Target, the ketosteroid isomerase-like protein from Paraburkholderia: MEQKIREMLSAIDRQDMSAFGKFLADDARFVFGNGEAIHGRESIVSVVTSVLQSLTSIAHTAQRFWSLDGVAICEGRVLYVDGLRQKLDAPFVDVLDINAHGLITDYRVYVDASQLNRPQ

Starting minibinder: SEYVKRMRKIARELEKAIKELRKFGMNRLADRAQRLVDFLERMLKNGEELSLQELIMLLFQLHVTELKVEKAKEAAKKLGGEEAAKVYAELNN

Predicted starting complex, target first:
């Protein structure tokens, strides 16, 4: 489980979206923060690709993992680099539902923006 | 500036998608997208910049909103018109 999640995050960091898509069930669901859900492997890959193409780079540092009853949680840090050379280094949590075939059916991403609130 | 041009482009794309969502009766999604436009316009008016986290969330919401419009249009073509698209939109609002 841990190694699978590390491999998926590595695929995202390389922007290898074909490899990323192989971790998803055909009918997977994806949510970033409190955003609208994306349904379907192809739709998820399309949206994630478009967002990542707007950035210079993304890099995950996975730190802690938990799993129980087809649910996995990964906590760590994510570094986003924007095309205007702005950076965000923030904590993240991924919550993953995984089916009996080892494919992700629900992928929820939380990045804590509270540490990066408006300058006072 | 490049930042301001980028933000205005995002706002225009969201506004375009909002018009399409309303045509399909997807008013919950349109209202949600409108709140993002209002936030972005307030930031631009005040000379404030989005954090990179806020920009990433905005990009996700933009592309999801555009996907929803695309799916509604596809349903209209497959089901033979605007009424079929409204049924699809009702189920996905």

All structures and binding effects described here are computed, and none is measured.

## Candidate 1: E2R/L55E

Binder E2, in helix 1, grazes target L84, and binder L55, in helix 3, grazes target D82. The predicted effect of E2R/L55E is neutral, so the starting design remains the current lead. R2 stays at the margin, while E55 puts a negative charge beside target D82, which loses its salt bridge to binder R6. New contacts from binder Q61 and V64 may offset this.

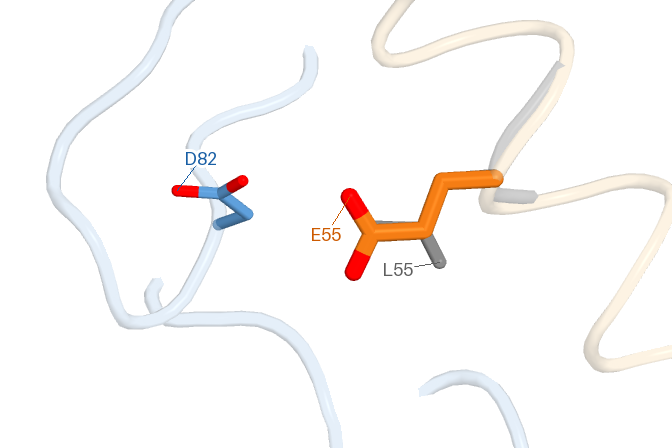
L55E beside target D82, with the old side chain gray, the new one orange and the target residue blue. Throughout, dashed lines are the polar contacts of just the one model drawn; the description keeps to bonds found in a majority of the models.

## Candidate 2: R28M/F60T/K68H

Binder R28, in helix 2, forms a salt bridge with target E36. In helix 3, F60 rests against target F30, F32, V47 and V51, and K68 brushes target A37. R28M/F60T/K68H is strongly disfavored by the calculation, which finds no reliable bound arrangement. Threonine is probably too small and polar for the hydrophobic patch under F60, though the other changes may contribute.

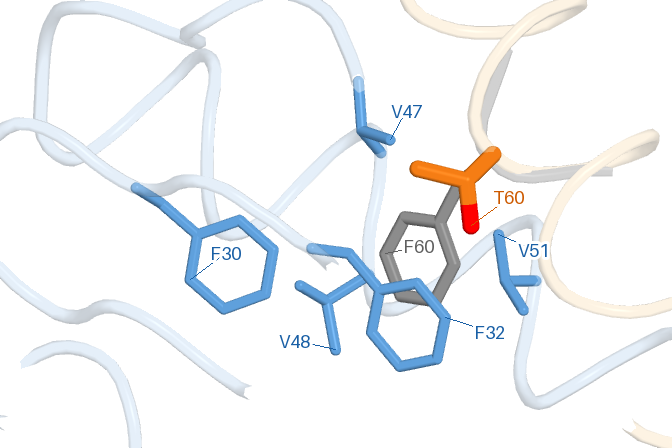
F60T, overlaid on the current lead's pose, with target F30, F32, V47 and V51.

## Candidate 3: L29Y/Q53V/I56Y

Binder L29, in helix 2, touches target E36. In helix 3, Q53 meets target L88, V111 and A113, and I56 meets target F32 and Y80. L29Y/Q53V/I56Y is a far poorer predicted binder. It cannot be placed on the target with confidence, so crowding by tyrosine at 56 is only one possible cause.

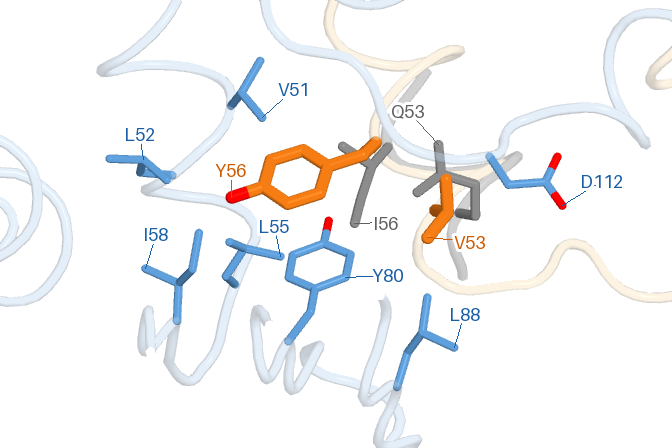
I56Y and Q53V with target V51, L55, Y80 and L88.

## Candidate 4: L67F

Binder L67, further along helix 3, lies against target S43 and V47. With L67F, the modelled interaction gets weaker. The ring keeps both partners and adds target S46, but binder Q53, L59 and H63 lose packing. The extra bulk may shift the helix away from its other contacts.

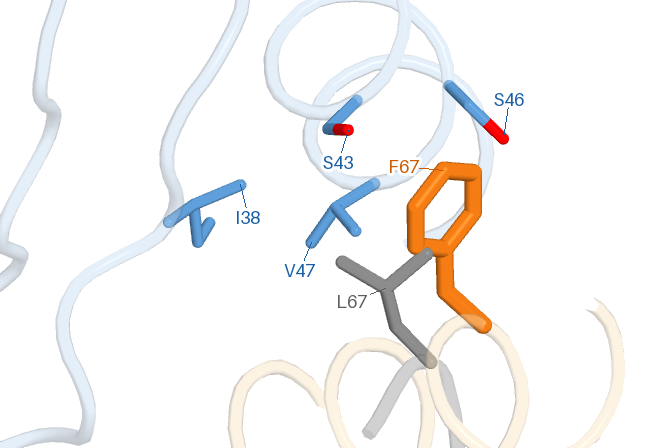
L67F with target I38, S43, S46 and V47.

## Candidate 5: Y3H/E54H

Binder Y3, in helix 1, touches target L84, while E54, in helix 3, forms a salt bridge with target R118. Y3H/E54H is favored by the calculation and becomes the current lead. H3 reaches target Q86 as well as L84, and binder E2 and R6 also settle against that leucine. H54 has no lasting partner. Better seating of helix 1 may outweigh the lost salt bridge, but neither change is tested alone.

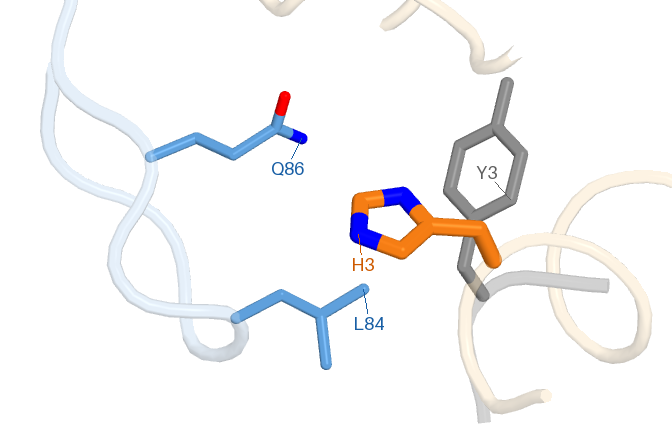
Y3H with target L84 and Q86.

## Candidate 6: L55H/L59H/L67Y

Along binder helix 3, L55 skims target D82, L59 covers target V51 and S54, and L67 meets target S43 and V47. L55H/L59H/L67Y is predicted to destabilize the complex greatly. H55 remains peripheral, H59 loses target V51, and Y67 hydrogen-bonds to target S43 but loses V47. The new bond probably cannot repay the lost hydrophobic packing on these valines.

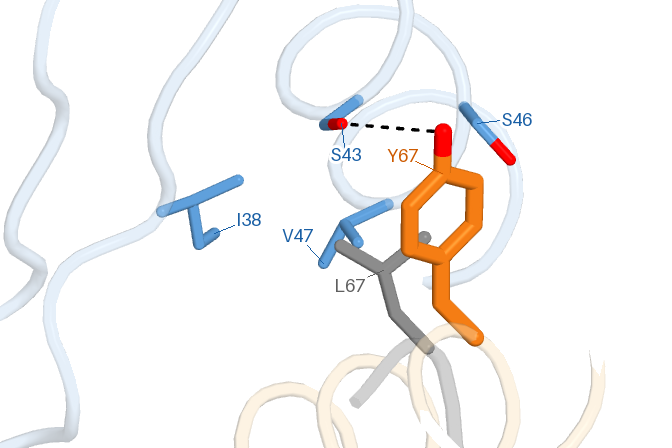
L67Y with target I38, S43, S46 and V47.

## Candidate 7: K45A/L59M/F60Y

Binder K45, in helix 2, has no persistent target contact. L59 touches target V51 and S54, and F60 covers target F30, F32, V47 and V51. K45A/L59M/F60Y leaves the modelled interaction about as strong as before and is not kept. Y60 hydrogen-bonds to the backbone of target F32 and E36, but neither it nor M59 holds target V51, and helix 2 loses contacts. Gains and losses plausibly cancel.

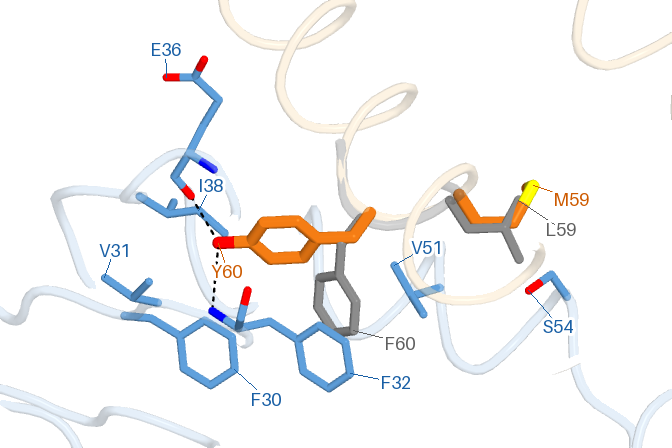
F60Y and L59M with target F30, F32, E36, I38, V51 and S54.

## Candidate 8: R6V/Q53L/F60L

Binder R6, in helix 1, forms a salt bridge with target D82 and touches L84. Binder Q53 hydrogen-bonds to the backbone of target V111 and touches A113, while F60 occupies its hydrophobic patch. The predicted effect of R6V/Q53L/F60L is strongly negative. V6 loses contact, L53 meets target F32 and A113 without the hydrogen bond, and L60 retains only target F32 and V51. The smaller side chains at 6 and 60 are both plausible causes.

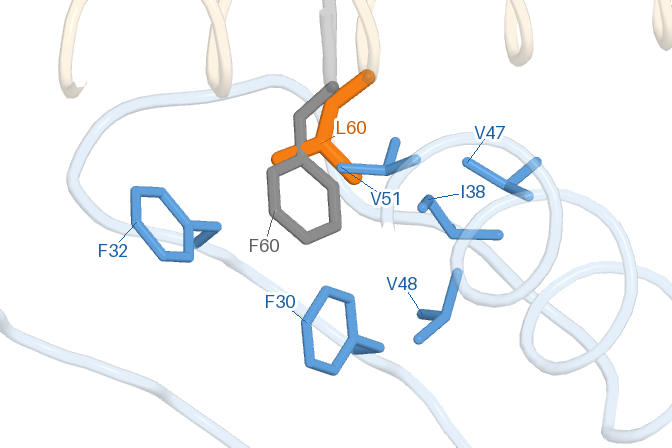
F60L with target F30, F32, V47 and V51.

## Candidate 9: L55D/L59E

Binder L55 sits at the edge of target D82, and L59 lies on target V51 and S54. The modelled interaction gets much weaker with L55D/L59E. D55 brings a like charge close to target D82, whose salt bridge with binder R6 disappears, and E59 hardly reaches the leucine's partners. Since candidate 1 tolerates an acid at 55, suspicion falls more on position 59.

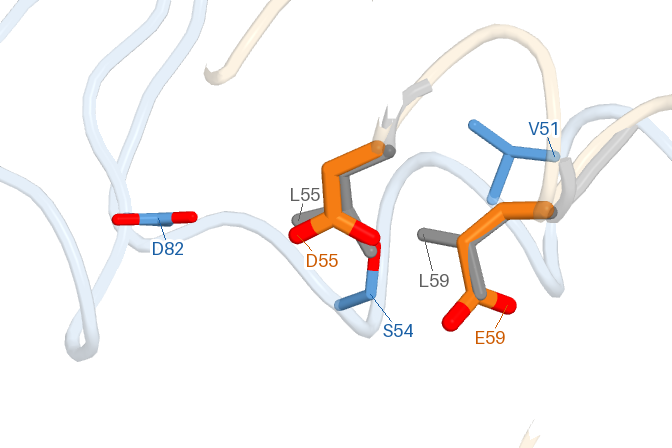
L59E and L55D with target V51, S54 and D82.

## Candidate 10: R6V/Q53H/V64W

Binder R6 engages target D82 and L84, Q53 engages target V111 and A113, and V64, in helix 3, sits against target I38 and V47. R6V/Q53H/V64W is a much poorer predicted binder, and no dependable pose emerges. Losing the arginine's salt bridge or forcing tryptophan into a valine's space could be responsible, but there are no contacts to judge by.

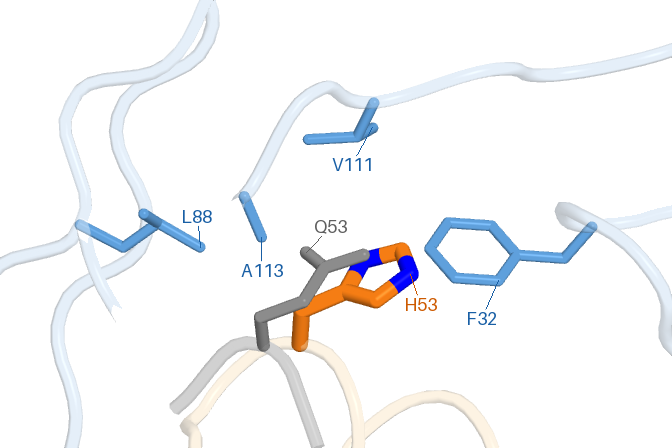
Q53H with target F32, L88, V111 and A113.

## Candidate 11: I56M/Q61R

In binder helix 3, I56 contacts target F32 and Y80, while Q61 lightly touches target G35 and E36. I56M/Q61R is disfavored by the calculation. M56 adds target V51 and L55, but R61 only grazes target N34, and helix 2 loses contacts with target N34 and E36. Methionine's flexibility may carry a cost, or the arginine may disturb helix 2.

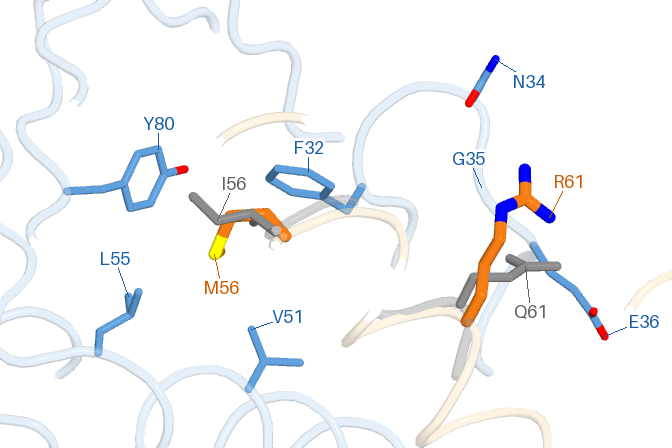
I56M and Q61R with target F32, N34, E36, V51, L55 and Y80.

## Candidate 12: L59E

Binder L59 lies over target V51 and S54. On its own, L59E is predicted to destabilize the complex severely. The glutamate scarcely touches either residue, and new hydrogen bonds from binder H3 and R6 do not rescue it. Placing a charge against a hydrophobic valine is the likely penalty, and it could be enough to explain candidate 9.

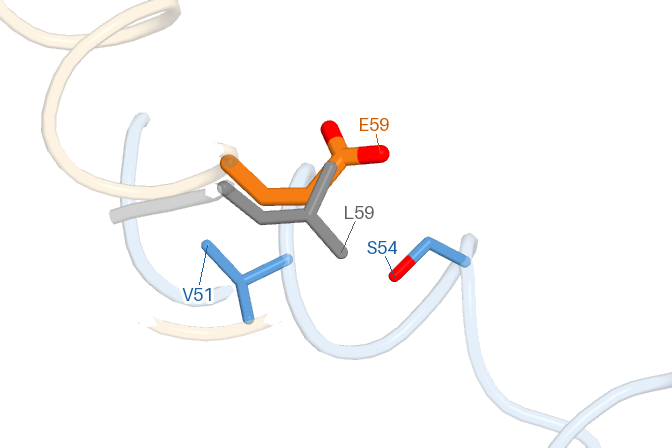
L59E with target V51 and S54.

## Candidate 13: L55F/L67F

Binder L55 has only a glancing contact with target D82, and L67 rests on target S43 and V47. For L55F/L67F, the predicted effect is negative. F55 makes no firm contact, while both F67 and binder F60 lose target V47. As in candidate 4, a ring at 67 seems to disturb packing elsewhere on the helix.

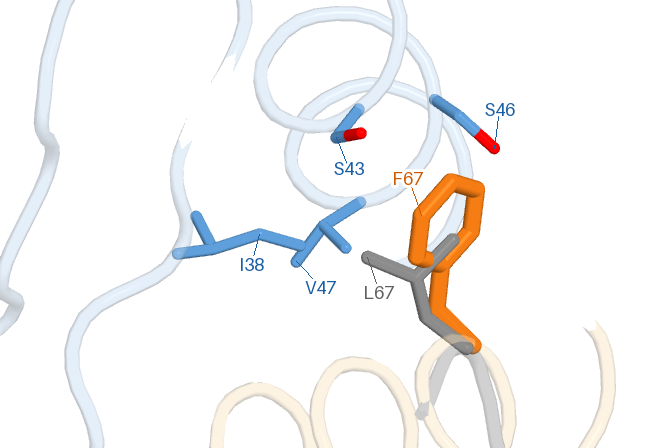
L67F with target I38, S43, S46 and V47.

## Candidate 14: L55Y

L55Y replaces the binder leucine that just reaches target D82. The modelled interaction gets stronger, and this candidate becomes the current lead. Y55 now packs against target D82, and binder V64 regains target E36, although H3 and Q53 lose contacts. A large, uncharged side chain with a polar tip may suit this acidic edge.

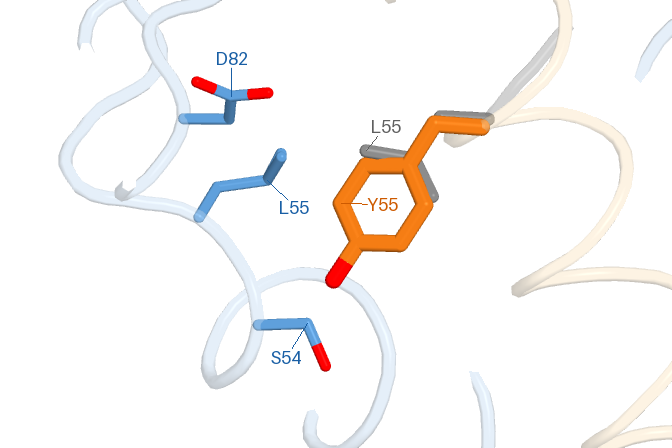
Binder L55Y with target S54, L55 and D82.

## Candidate 15: Q53W

In the current lead, binder Q53 contacts only target A113. Q53W is neither favored nor disfavored by the calculation, so the lead is unchanged. W53 spreads across target F32, L88, V111 and A113, but binder R28, L29 and R32 lose contacts with target E36 and N34. Added hydrophobic packing may simply balance the loss along helix 2.

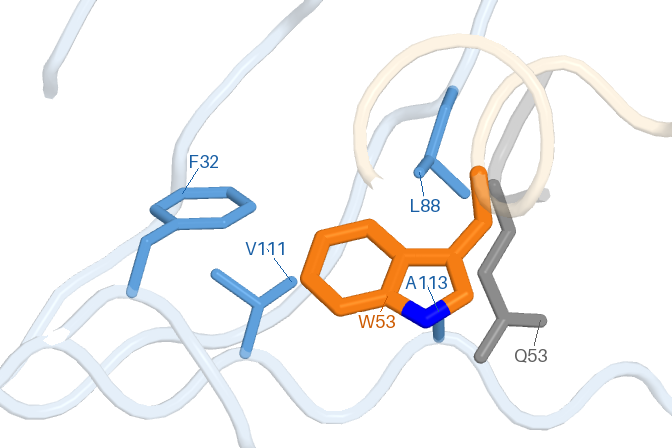
Q53W with target F32, L88, V111 and A113.

## Candidate 16: R28N/I56V

Binder R28 pairs with the charge of target E36, and I56 leans on target F32 and Y80. R28N/I56V is a poorer predicted binder. N28 has no stable partner, and binder R32 loses target N34 and G35, whereas V56 keeps both aromatic neighbours and adds target L55. An uncompensated loss along helix 2 is plausible, though the smaller valine may also matter.

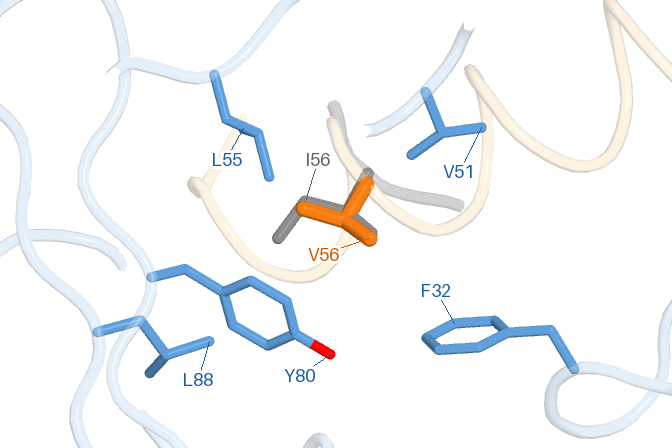
I56V with target F32, L55 and Y80.

## Candidate 17: L21A/Q53W/V64I

Binder L21, in helix 1, makes no regular target contact. Q53 touches target A113, and V64 meets target E36, I38 and V47. L21A/Q53W/V64I is predicted to stabilize the complex and becomes the current lead. W53 again covers target F32, L88, V111 and A113 while helix 2 loses contacts. A21 stays off the interface, I64 keeps the valine's partners, and binder Q61 gains a hydrogen bond to target E36. Because Q53W alone is neutral, the gain appears to need L21A, V64I or both. Isoleucine may fill its site more fully, but the contacts do not settle this.

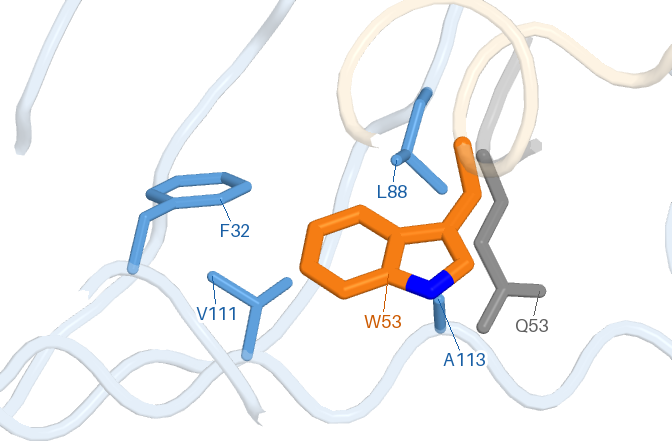
Q53W among target F32, L88, V111 and A113.

## The resulting design

The best design overall is candidate 17, which carries Y3H/L21A/Q53W/E54H/L55Y/V64I. It is a far better predicted binder than the start, and its interface is modelled with confidence.

Final sequence: SEHVKRMRKIARELEKAIKEARKFGMNRLADRAQRLVDFLERMLKNGEELSLWHYIMLLFQLHITELKVEKAKEAAKKLGGEEAAKVYAELNN

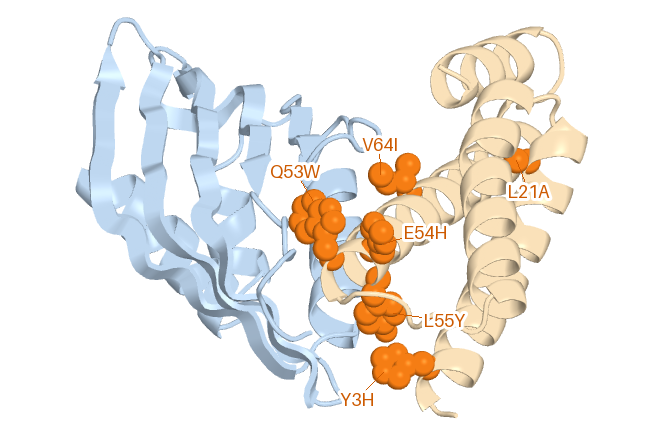
The whole final complex, with the target pale blue, the binder pale orange and the side chains that differ from the start as orange spheres.

## What this target wants from a binder

The predictions favor a largely hydrophobic face on binder helix 3. Binder L52, W53, I56 and M57 cover the region around target F32, Y80 and L88, although glutamine does about as well as tryptophan at 53 when compared directly. Binder L59, F60, H63 and I64 extend this face over target F30, I38, V47 and V51. The preferred side chains are isoleucine at 56, leucine or perhaps methionine at 59, phenylalanine or perhaps tyrosine at 60, a branched aliphatic residue at 64, and leucine at 67. The evidence at 56, 60 and 64 comes only from combined changes.

At the edges, the calculation favors tyrosine at binder position 55, which packs against the target's own L55 in the final model. That design also has binder H3 against target L84 and Q86, binder R6 paired with target D82, and binder R32, Q61 and K68 as polar partners for target E36.

The predictions argue most directly against an acid at binder position 59 and an aromatic ring at 67. With less certainty, they also argue against shrinking binder F60 or removing R6. They favor added contacts only where the rest of the hydrophobic face stays seated.